Q: What chemical problem does a DUF3718 domain-containing protein from Pseudomonadota pose for an antibody Fv?

A: The site is largely loops, mixing exposed backbone and polar or charged side chains with small nonpolar patches. A binder must cover those patches while giving buried polar groups hydrogen-bond partners. Every structure and binding effect discussed here is predicted, not measured.

Q: The target is: MVKIIGAALSLVFSIGAQASEFNWGELKRERIELELPLLTIQGSKGLLACAYVDVKTCEKTGEACAIVSGVKTHDDMLQRPVTQVSKAARQLGVETGMSGAQALHILR

The starting Fv is: VH: EVQLVESGGDLVKPGGSLKLSCAASGFTFSKYFMSWVRQTPDKRLEWVATILSDSGFKYYPDSVKGRFTISRDNAKNTLYLQMSSLKSEDSAMYYCARMRLTDDDGSEYWGQGTLVTVSA VL: DIVMTQSPSSLTVTAGEKVTMSCTSSQSLDDILDGSLFLTWYQQKPGQPPKVLIYWASTRDSGVPDRFTGSGSGTDFTLTISSVQAEDLAVYYCQNNDPMAPTFGGGTKLELK

Folding the sequences together gives this model.
């Protein structure tokens, strides 16, 4: 777990309040410590991943993947816009420009 | 043709409130994230708010956080900026902007702006 | 916040001359994983809103003449106009175009004489 912003900051602002209210439920969060963290959040229908994951690979496997960039934590992934979407994820209704949180709503 | 038409700019006193609107047409409004950017009298540009296409997250710089609220109504193709606790440094031309995220998006586009003046 | 610094603050040139203006950022604008460069150049003519010229540091927006060239990476970026024309009278802004915290440079004013 990383806490880049102090707890007092996250308490007083709308951004922090939105992030703290997200229900992870049965979503499976994984983190691998590389030069930048490899971050995934797996739902029952598909995967939200950081840019270590290439959407073209998801195309080949037929998996539903959505990619976000510029993330250091799973909480960051909720707030960043999706920049790449595999065909299977698009068929489920995931679109570029959606927040990671909205994509997870579809993929969970 | 893409159009963004801002309205609601006015002269207000410090501490006052104002709500800006931006009517969008000529594109699928619900596909795009949208921003408000202001230009102060000295011609400096300052970003003031961004809202994602689904309204799921909203982003603000510290200078306006807690005082400004961006919102959108995708059914009405309209973007809003609710401003409160206005200060003289909030005086600016306020632009509504459609933002590009990917190569597949249409070009970034800015409206003509609406003028906000905060003066005693 | 990423501070964007432009130089010079103004330029006066003769039509047909080559113009180069610079933009530096306080932090790298490269996204290492996807190779994106979060640098946008805008042109603002008198009485008009800003208009995108170049996005992702070097990609010309639709309809932008090829005399406009963006280059650079990391923290150092350049806009070049290969042969300035009368309609290029404007202020030019660079921007860190991170969607969650964009910041603008102070602008370079281009005048013709």
């Amino acid at each position: 777990m990383v806490k880049i912003i102090g707890a007092a900051l996250s308490l007083v602002f709308s951004i922090g309040a939105q992030a703290s209210e997200f229900n992870w439920g049965e979503l499976k969060r994984e983190r691998i410590e590389l030069e930048l963290p490899l971050l995934t959040i797996q739902g029952s229908k598909g995967l939200l991943a950081c840019a270590y994951v290439d959407v073209k690979t998801c195309e080949k496997t037929g998996e539903a993947c959505a990619i976000v960039s510029g993330v250091k934590t799973h909480d960051d992934m909720l707030q960043r816009p999706v920049t790449q979407v595999s065909k299977a994820a698009r068929q489920l209704g995931v679109e570029t420009g959606m927040s990671g949180a909205q994509a997870l709503h579809i993929l969970r | 043709e893409v159009q963004l038409v801002e309205s609601g700019g006015d002269l207000v006193k410090p501490g006052g409130s104002l709500k800006l609107s931006c009517a969008a047409s000529g594109f699928t409004f619900s596909k795009y994230f949208m921003s408000w950017v202001r230009q102060t009298p000295d011609k400096r540009l300052e970003w003031v708010a961004t809202i994602l296409s689904d309204s799921g997250f909203k982003y603000y710089p510290d200078s306006v956080k807690g005082r400004f609220t961006i919102s959108r109504d995708n059914a009405k193709n309209t973007l809003y900026l609710q401003m409160s606790s206005l200060k003289s440094e909030d005086s600016a031309m306020y632009y509504c902007a459609r933002m590009r995220l990917t190569d597949d998006d249409g070009s970034e586009y800015w409206g003509q702006g609406t003028l906000v003046t905060v003066s005693a | 916040d990423i501070v964007m610094t432009q130089s010079p603050s103004s330029l006066t040139v003769t039509a047909g001359e080559k113009v180069t203006m610079s933009c530096t950022s306080s932090q790298s604008l490269d996204d290492i994983l996807d190779g994106s460069l979060f640098l946008t150049w805008y042109q603002q003519k008198p009485g008009q809103p800003p208009k995108v010229l170049i996005y992702w540091a070097s990609t010309r927006d639709s309809g932008v003449p090829d005399r406009f060239t963006g280059s650079g990476s990391g923290t150092d970026f350049t806009l070049t106009i290969s042969s300035v024309q009368a309609e290029d009278l404007a202020v030019y802004y660079c921007q860190n175009n991170d969607p969650m915290a964009p910041t603008f440079g102070g602008g370079t004013k281009l005048e013709l004489k």

How are residues numbered?

A: Sequentially along each chain, not by an antibody scheme. Heavy and light denote the binder's chains.

Q: Heavy F33, in CDR-H1, has no steady target contact. With F33V, does the binder become less sticky?

A: No, it is predicted to become stickier, and this becomes the working design. The valine packs on target G97. The pose shifts, bringing heavy K31 against target E95 and heavy S53 into backbone hydrogen bonding with G97. A smaller side chain probably lets this loop approach more closely.

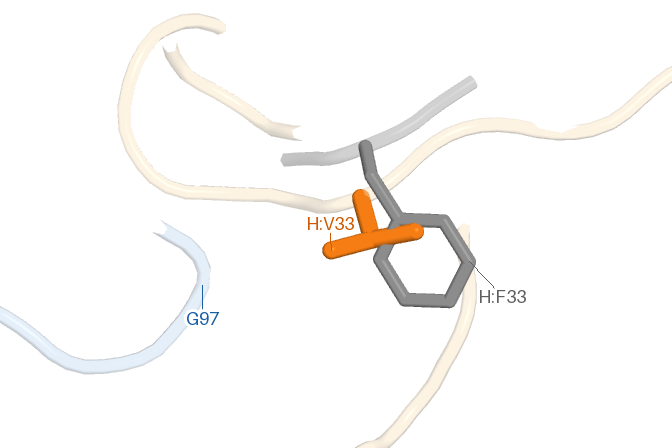
Heavy F33V beside target G97, with the old side chain gray, the new one orange and target residues blue. Dashes in these pictures mark polar contacts in a single prediction; the description keeps to bonds found in a majority of the models.

Q: Heavy K31 forms a salt bridge with target E95, and heavy S53 hydrogen-bonds to the target backbone at G97 and M98. Light D98 pairs with target R80, while light P99 grazes target P81. Heavy K31F/S53A with light D98P/P99N: good idea or bad?

A: Neither; predicted binding holds steady, so the working design stays. Both salt bridges go, but the phenylalanine packs on E95, the alanine keeps the backbone bond to G97, and light M100 reaches P81. Packing may offset the lost polar contacts.

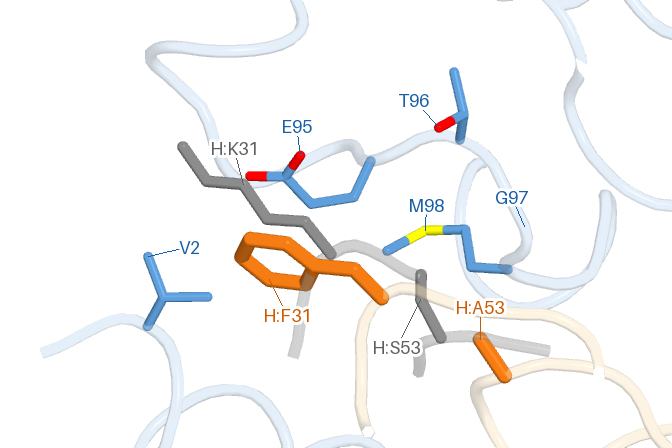
Heavy S53A and K31F near target E95, G97 and M98.

Q: Light L33, in CDR-L1, rests on target L36, A51 and Y52. Summarise the consequence of L33F.

A: Essentially unaltered binding in the model, and it is not kept. Phenylalanine covers the same residues, suggesting that this patch accepts either hydrophobic shape.

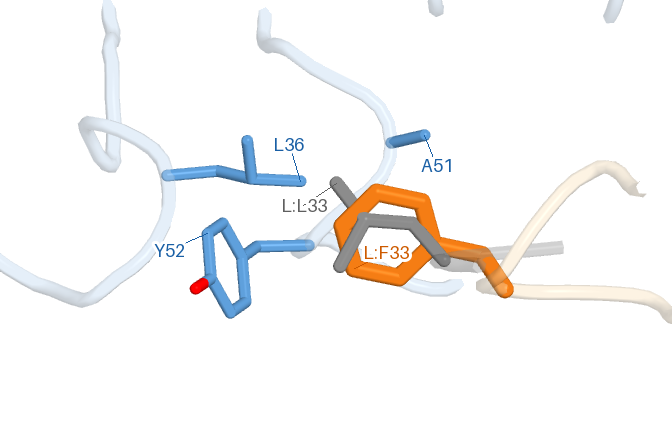
Light L33F against target L36, A51 and Y52.

Q: Heavy F57, in CDR-H2, lies against target L78, Q79 and S99. Does F57W make a weaker binder?

A: Not weaker, just about equivalent by prediction, so phenylalanine stays. Tryptophan adds packing on target A101 and a hydrogen bond to Q79, but heavy K31 loses target E95 as the pose moves. These changes may cancel.

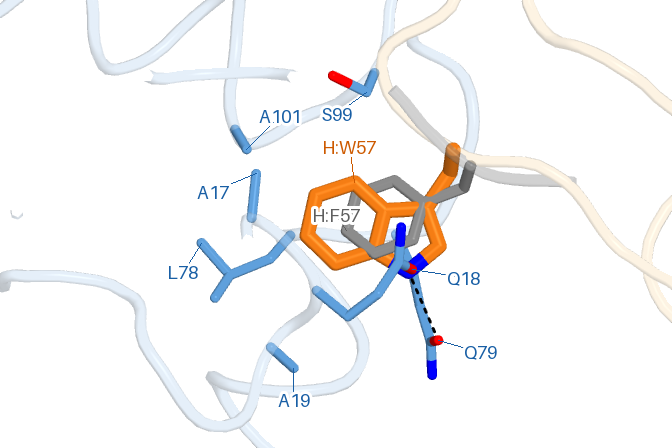
Heavy F57W near target L78, Q79, S99 and A101.

Q: Heavy L101, in CDR-H3, packs on target P81. Is L101E less sticky?

A: Yes, less sticky in the prediction, and it is dropped. Glutamate trades that packing for a hydrogen bond to target T96. Heavy D103 gains a salt bridge with target R90, but heavy S53 and T102 lose packing. A charge may be costly beside this nonpolar surface.

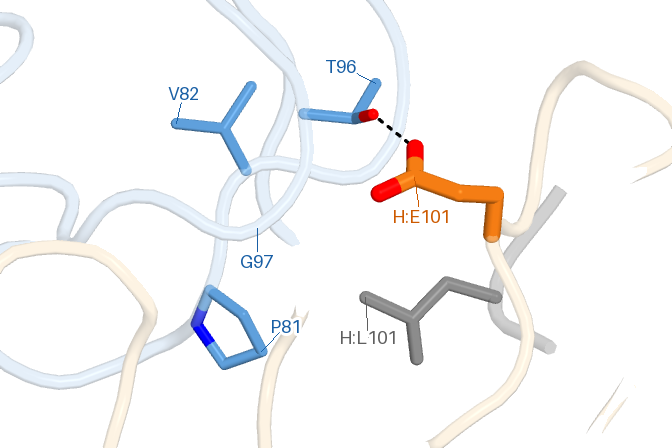
Heavy L101E near target P81, V82, T96 and G97.

Q: Heavy D105, in the same loop, only brushes target T96. Is D105H a good idea?

A: Neither good nor bad: computed binding holds, and the step is set aside. Histidine hydrogen-bonds to T96, perhaps gaining little over the water it displaces.

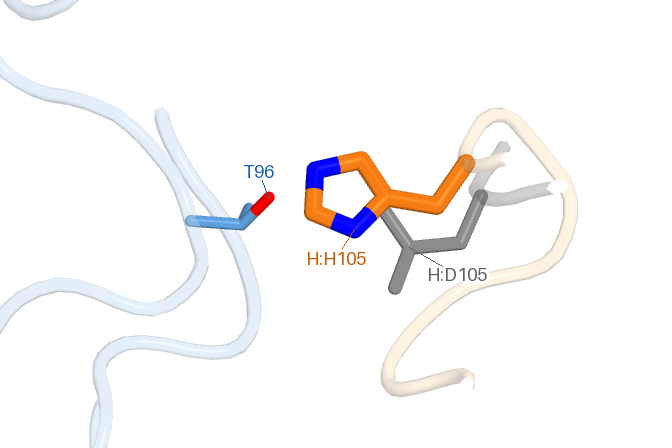
Heavy D105H beside target T96.

Q: In CDR-H2, heavy D54 packs on target M98, S99 and Q102 and hydrogen-bonds to the side chain and backbone of S99. Heavy Y59 bonds to the backbone of target Q79. Summarise D54S/Y59E.

A: Reduced predicted binding, so neither is kept. The serine manages only a hydrogen bond to Q102, and the glutamate finds no steady partner. Losing the bonds to S99 and Q79 probably hurts, though this step cannot divide the blame.

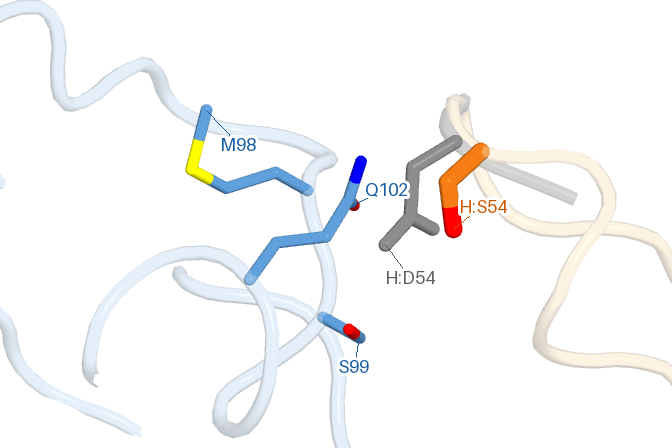
Heavy D54S near target M98, S99 and Q102.

Q: Heavy D54 holds target S99, and light M100, in CDR-L3, lies on target R80. Does heavy D54I with light M100Y weaken the binder?

A: Yes, it is predicted to be far weaker and is discarded. No reliable binding arrangement emerges. Isoleucine cannot supply the aspartate's hydrogen bonds, but the bulkier tyrosine could also be responsible.

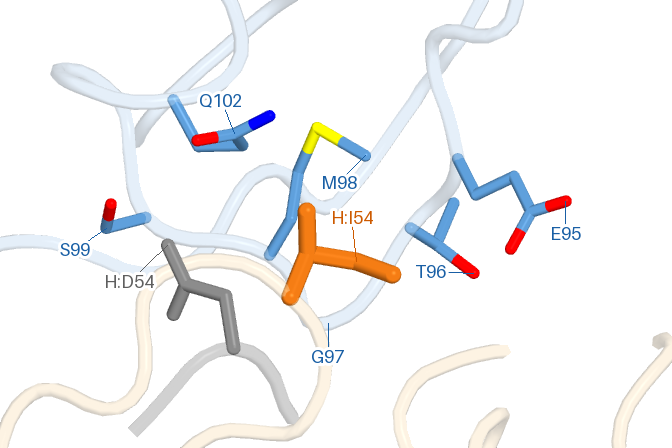
Heavy D54I, laid onto the earlier design's pose, near target M98, S99 and Q102.

Q: Heavy T102, in CDR-H3, touches target T83 and T96. Does T102P lose stickiness?

A: No, it is modelled as about equally sticky, and threonine stays. Proline packs on T83 alone, so the T96 contact appears dispensable here.

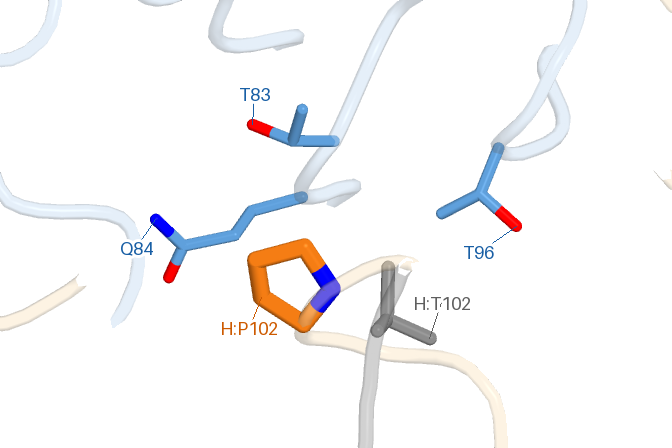
Heavy T102P near target T83 and T96.

Q: Heavy G56, in CDR-H2, makes no lasting contact. G56L: good idea or bad?

A: Good by the prediction: affinity rises, and it joins the working design. Leucine packs on target V12 and Q102, probably covering surface that glycine cannot reach.

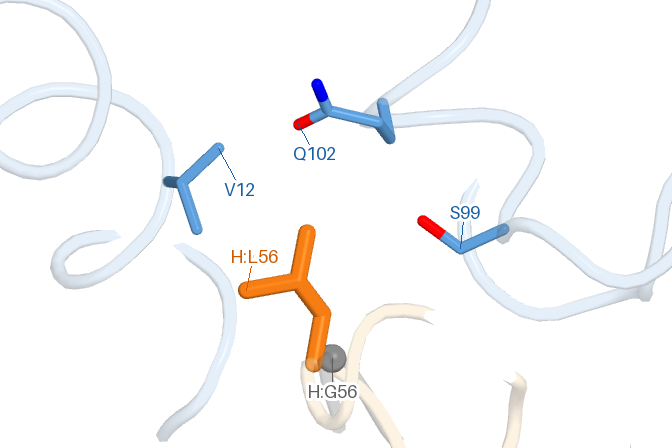
Heavy G56L near target V12, S99 and Q102.

Q: Heavy R100 and light P102 lack steady contacts, heavy D105 skims target T96, and light F38 skims target R80. Summarise heavy R100K/D105Q with light F38Y/P102V.

A: Enhanced predicted binding, and all four carry forward. Glutamine hydrogen-bonds to T96, tyrosine grazes target S69 and R80, and the lysine and valine make no steady contact. Histidine at heavy 105 also bonds to T96 without benefit, so that bond is an incomplete explanation, and no single replacement earns the credit.

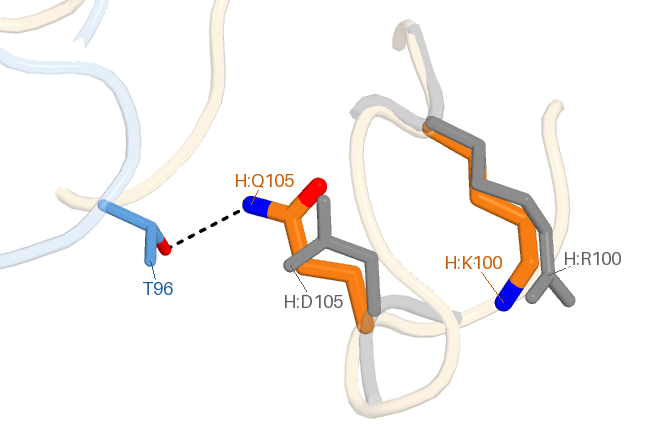
Heavy D105Q and R100K, with target T96.

Q: Heavy D54 still bonds to target S99, and light L33 covers target L36, A51 and Y52. Is heavy D54P with light L33F a weaker binder?

A: Yes, far weaker by prediction, with no dependable pose, and the pair is dropped. Since L33F alone is tolerated in an earlier design, proline is the likelier cause. It removes the carboxylate and constrains the loop backbone.

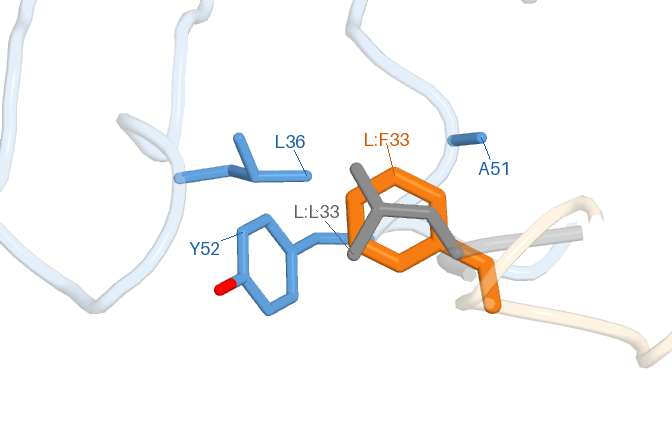
Light L33F with target L36, A51 and Y52.

Q: Heavy K58, in CDR-H2, has no regular partner on the target. Is K58T less sticky?

A: No, about equally sticky in the model, so lysine remains. Threonine also makes no steady contact, which probably explains the indifference.

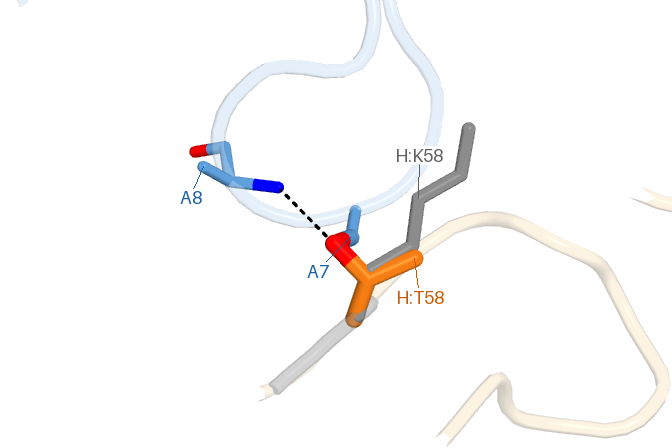
Heavy K58T with target A7 and A8.

Q: Heavy Y59 hydrogen-bonds to the backbone of target Q79. Is Y59I a good idea?

A: Bad in the model: binding drops, and tyrosine stays. Isoleucine loses that contact, and heavy Q105 loses its bond to target T96. As with glutamate here, tyrosine's reach and hydroxyl seem to be missed.

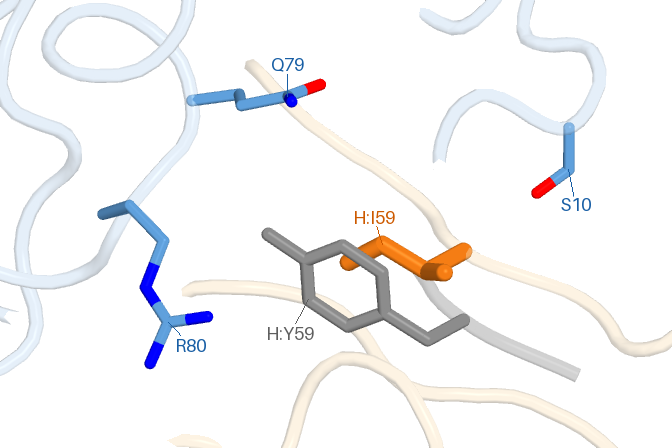
Heavy Y59I near target Q79 and R80.

Q: Heavy L101 sits on target P81, and heavy T102 on target T83 and T96. Summarise L101V/T102S.

A: Enhanced computed binding, giving a new working design. Valine only grazes target V82, T83 and G97, while serine keeps threonine's packing and hydrogen-bonds to the T83 backbone. Heavy D104 gains a salt bridge with target R90 and a hydrogen bond to T96. The smaller pair may let CDR-H3 settle better, though their contributions cannot be separated.

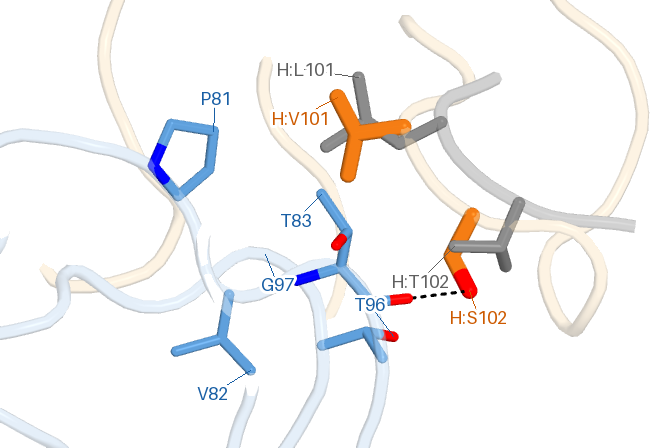
Heavy L101V/T102S near target P81, V82, T83, T96 and G97.

Q: Heavy S55, in CDR-H2, has no steady hold on the target. Does S55L weaken the binder?

A: Yes, predicted binding is far weaker, and serine stays. Leucine gains no contact, while light L33 loses target A51 and light D34 loses its hydrogen bond to target S69. Local contacts do not explain this; serine may help shape the loop.

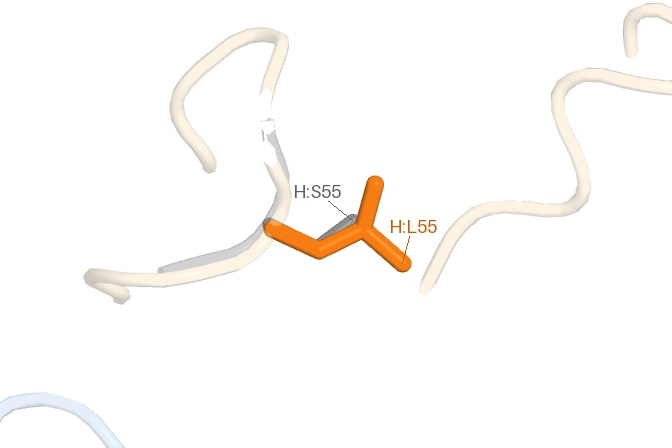
Heavy S55L, with no target residue close enough to draw.

Q: Light L37, in CDR-L1, and light A101, in CDR-L3, both lack steady contacts. Is L37D/A101S less sticky?

A: No, it is expected to be about as sticky, and is not adopted. Neither new residue engages the target, so the added polarity probably matters little.

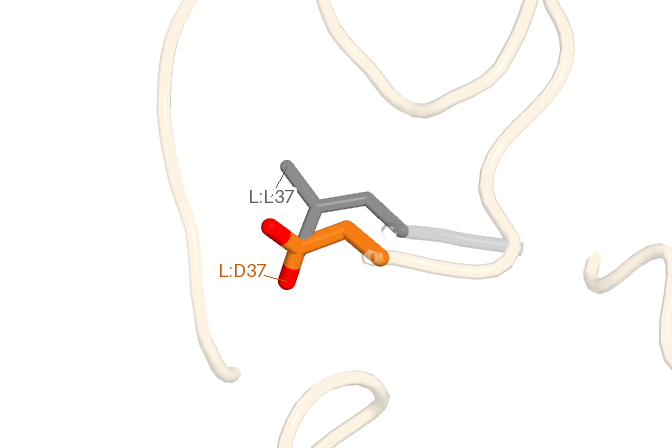
Light L37D, with no target residue near enough to show.

Q: Which design is best overall?

A: The one carrying heavy F33V/G56L/R100K/L101V/T102S/D105Q and light F38Y/P102V. It is predicted to bind far better than the start, with a confidently modelled interface.

Its sequence is: VH: EVQLVESGGDLVKPGGSLKLSCAASGFTFSKYVMSWVRQTPDKRLEWVATILSDSLFKYYPDSVKGRFTISRDNAKNTLYLQMSSLKSEDSAMYYCARMKVSDDQGSEYWGQGTLVTVSA VL: DIVMTQSPSSLTVTAGEKVTMSCTSSQSLDDILDGSLYLTWYQQKPGQPPKVLIYWASTRDSGVPDRFTGSGSGTDFTLTISSVQAEDLAVYYCQNNDPMAVTFGGGTKLELK

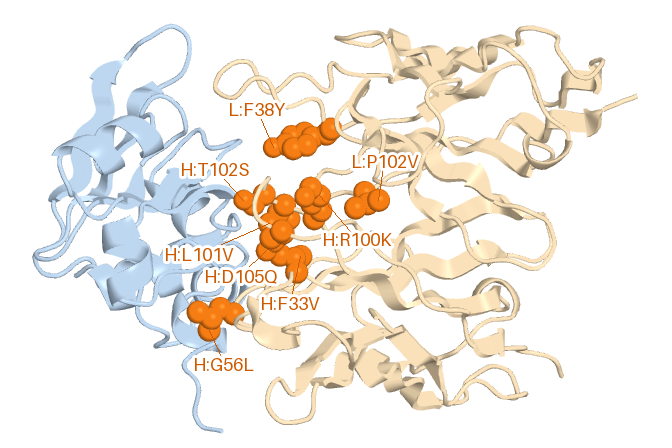
The final complex, with the target pale blue, the binder pale orange and side chains that differ from the start as orange spheres.

Q: What does this target want from a binder?

A: The predictions favor an interface centred on CDR-H2: aspartate at heavy 54 bonding to target S99, leucine at heavy 56 on Q102, an aromatic at heavy 57 over L78 and Q79, and tyrosine at heavy 59 reaching the Q79 backbone. They favor valine at heavy 33 against target G97, and the small valine and serine pair at heavy 101 and 102, with heavy D104 meeting target R90. Leucine or phenylalanine at light 33 suits the target patch around Y52.

They disfavor glutamate at heavy 101, leucine at heavy 55 and losing tyrosine at heavy 59. Every variant replacing heavy D54 also fares worse, although each carries a second replacement. An extra hydrogen bond alone is no assurance of better predicted binding.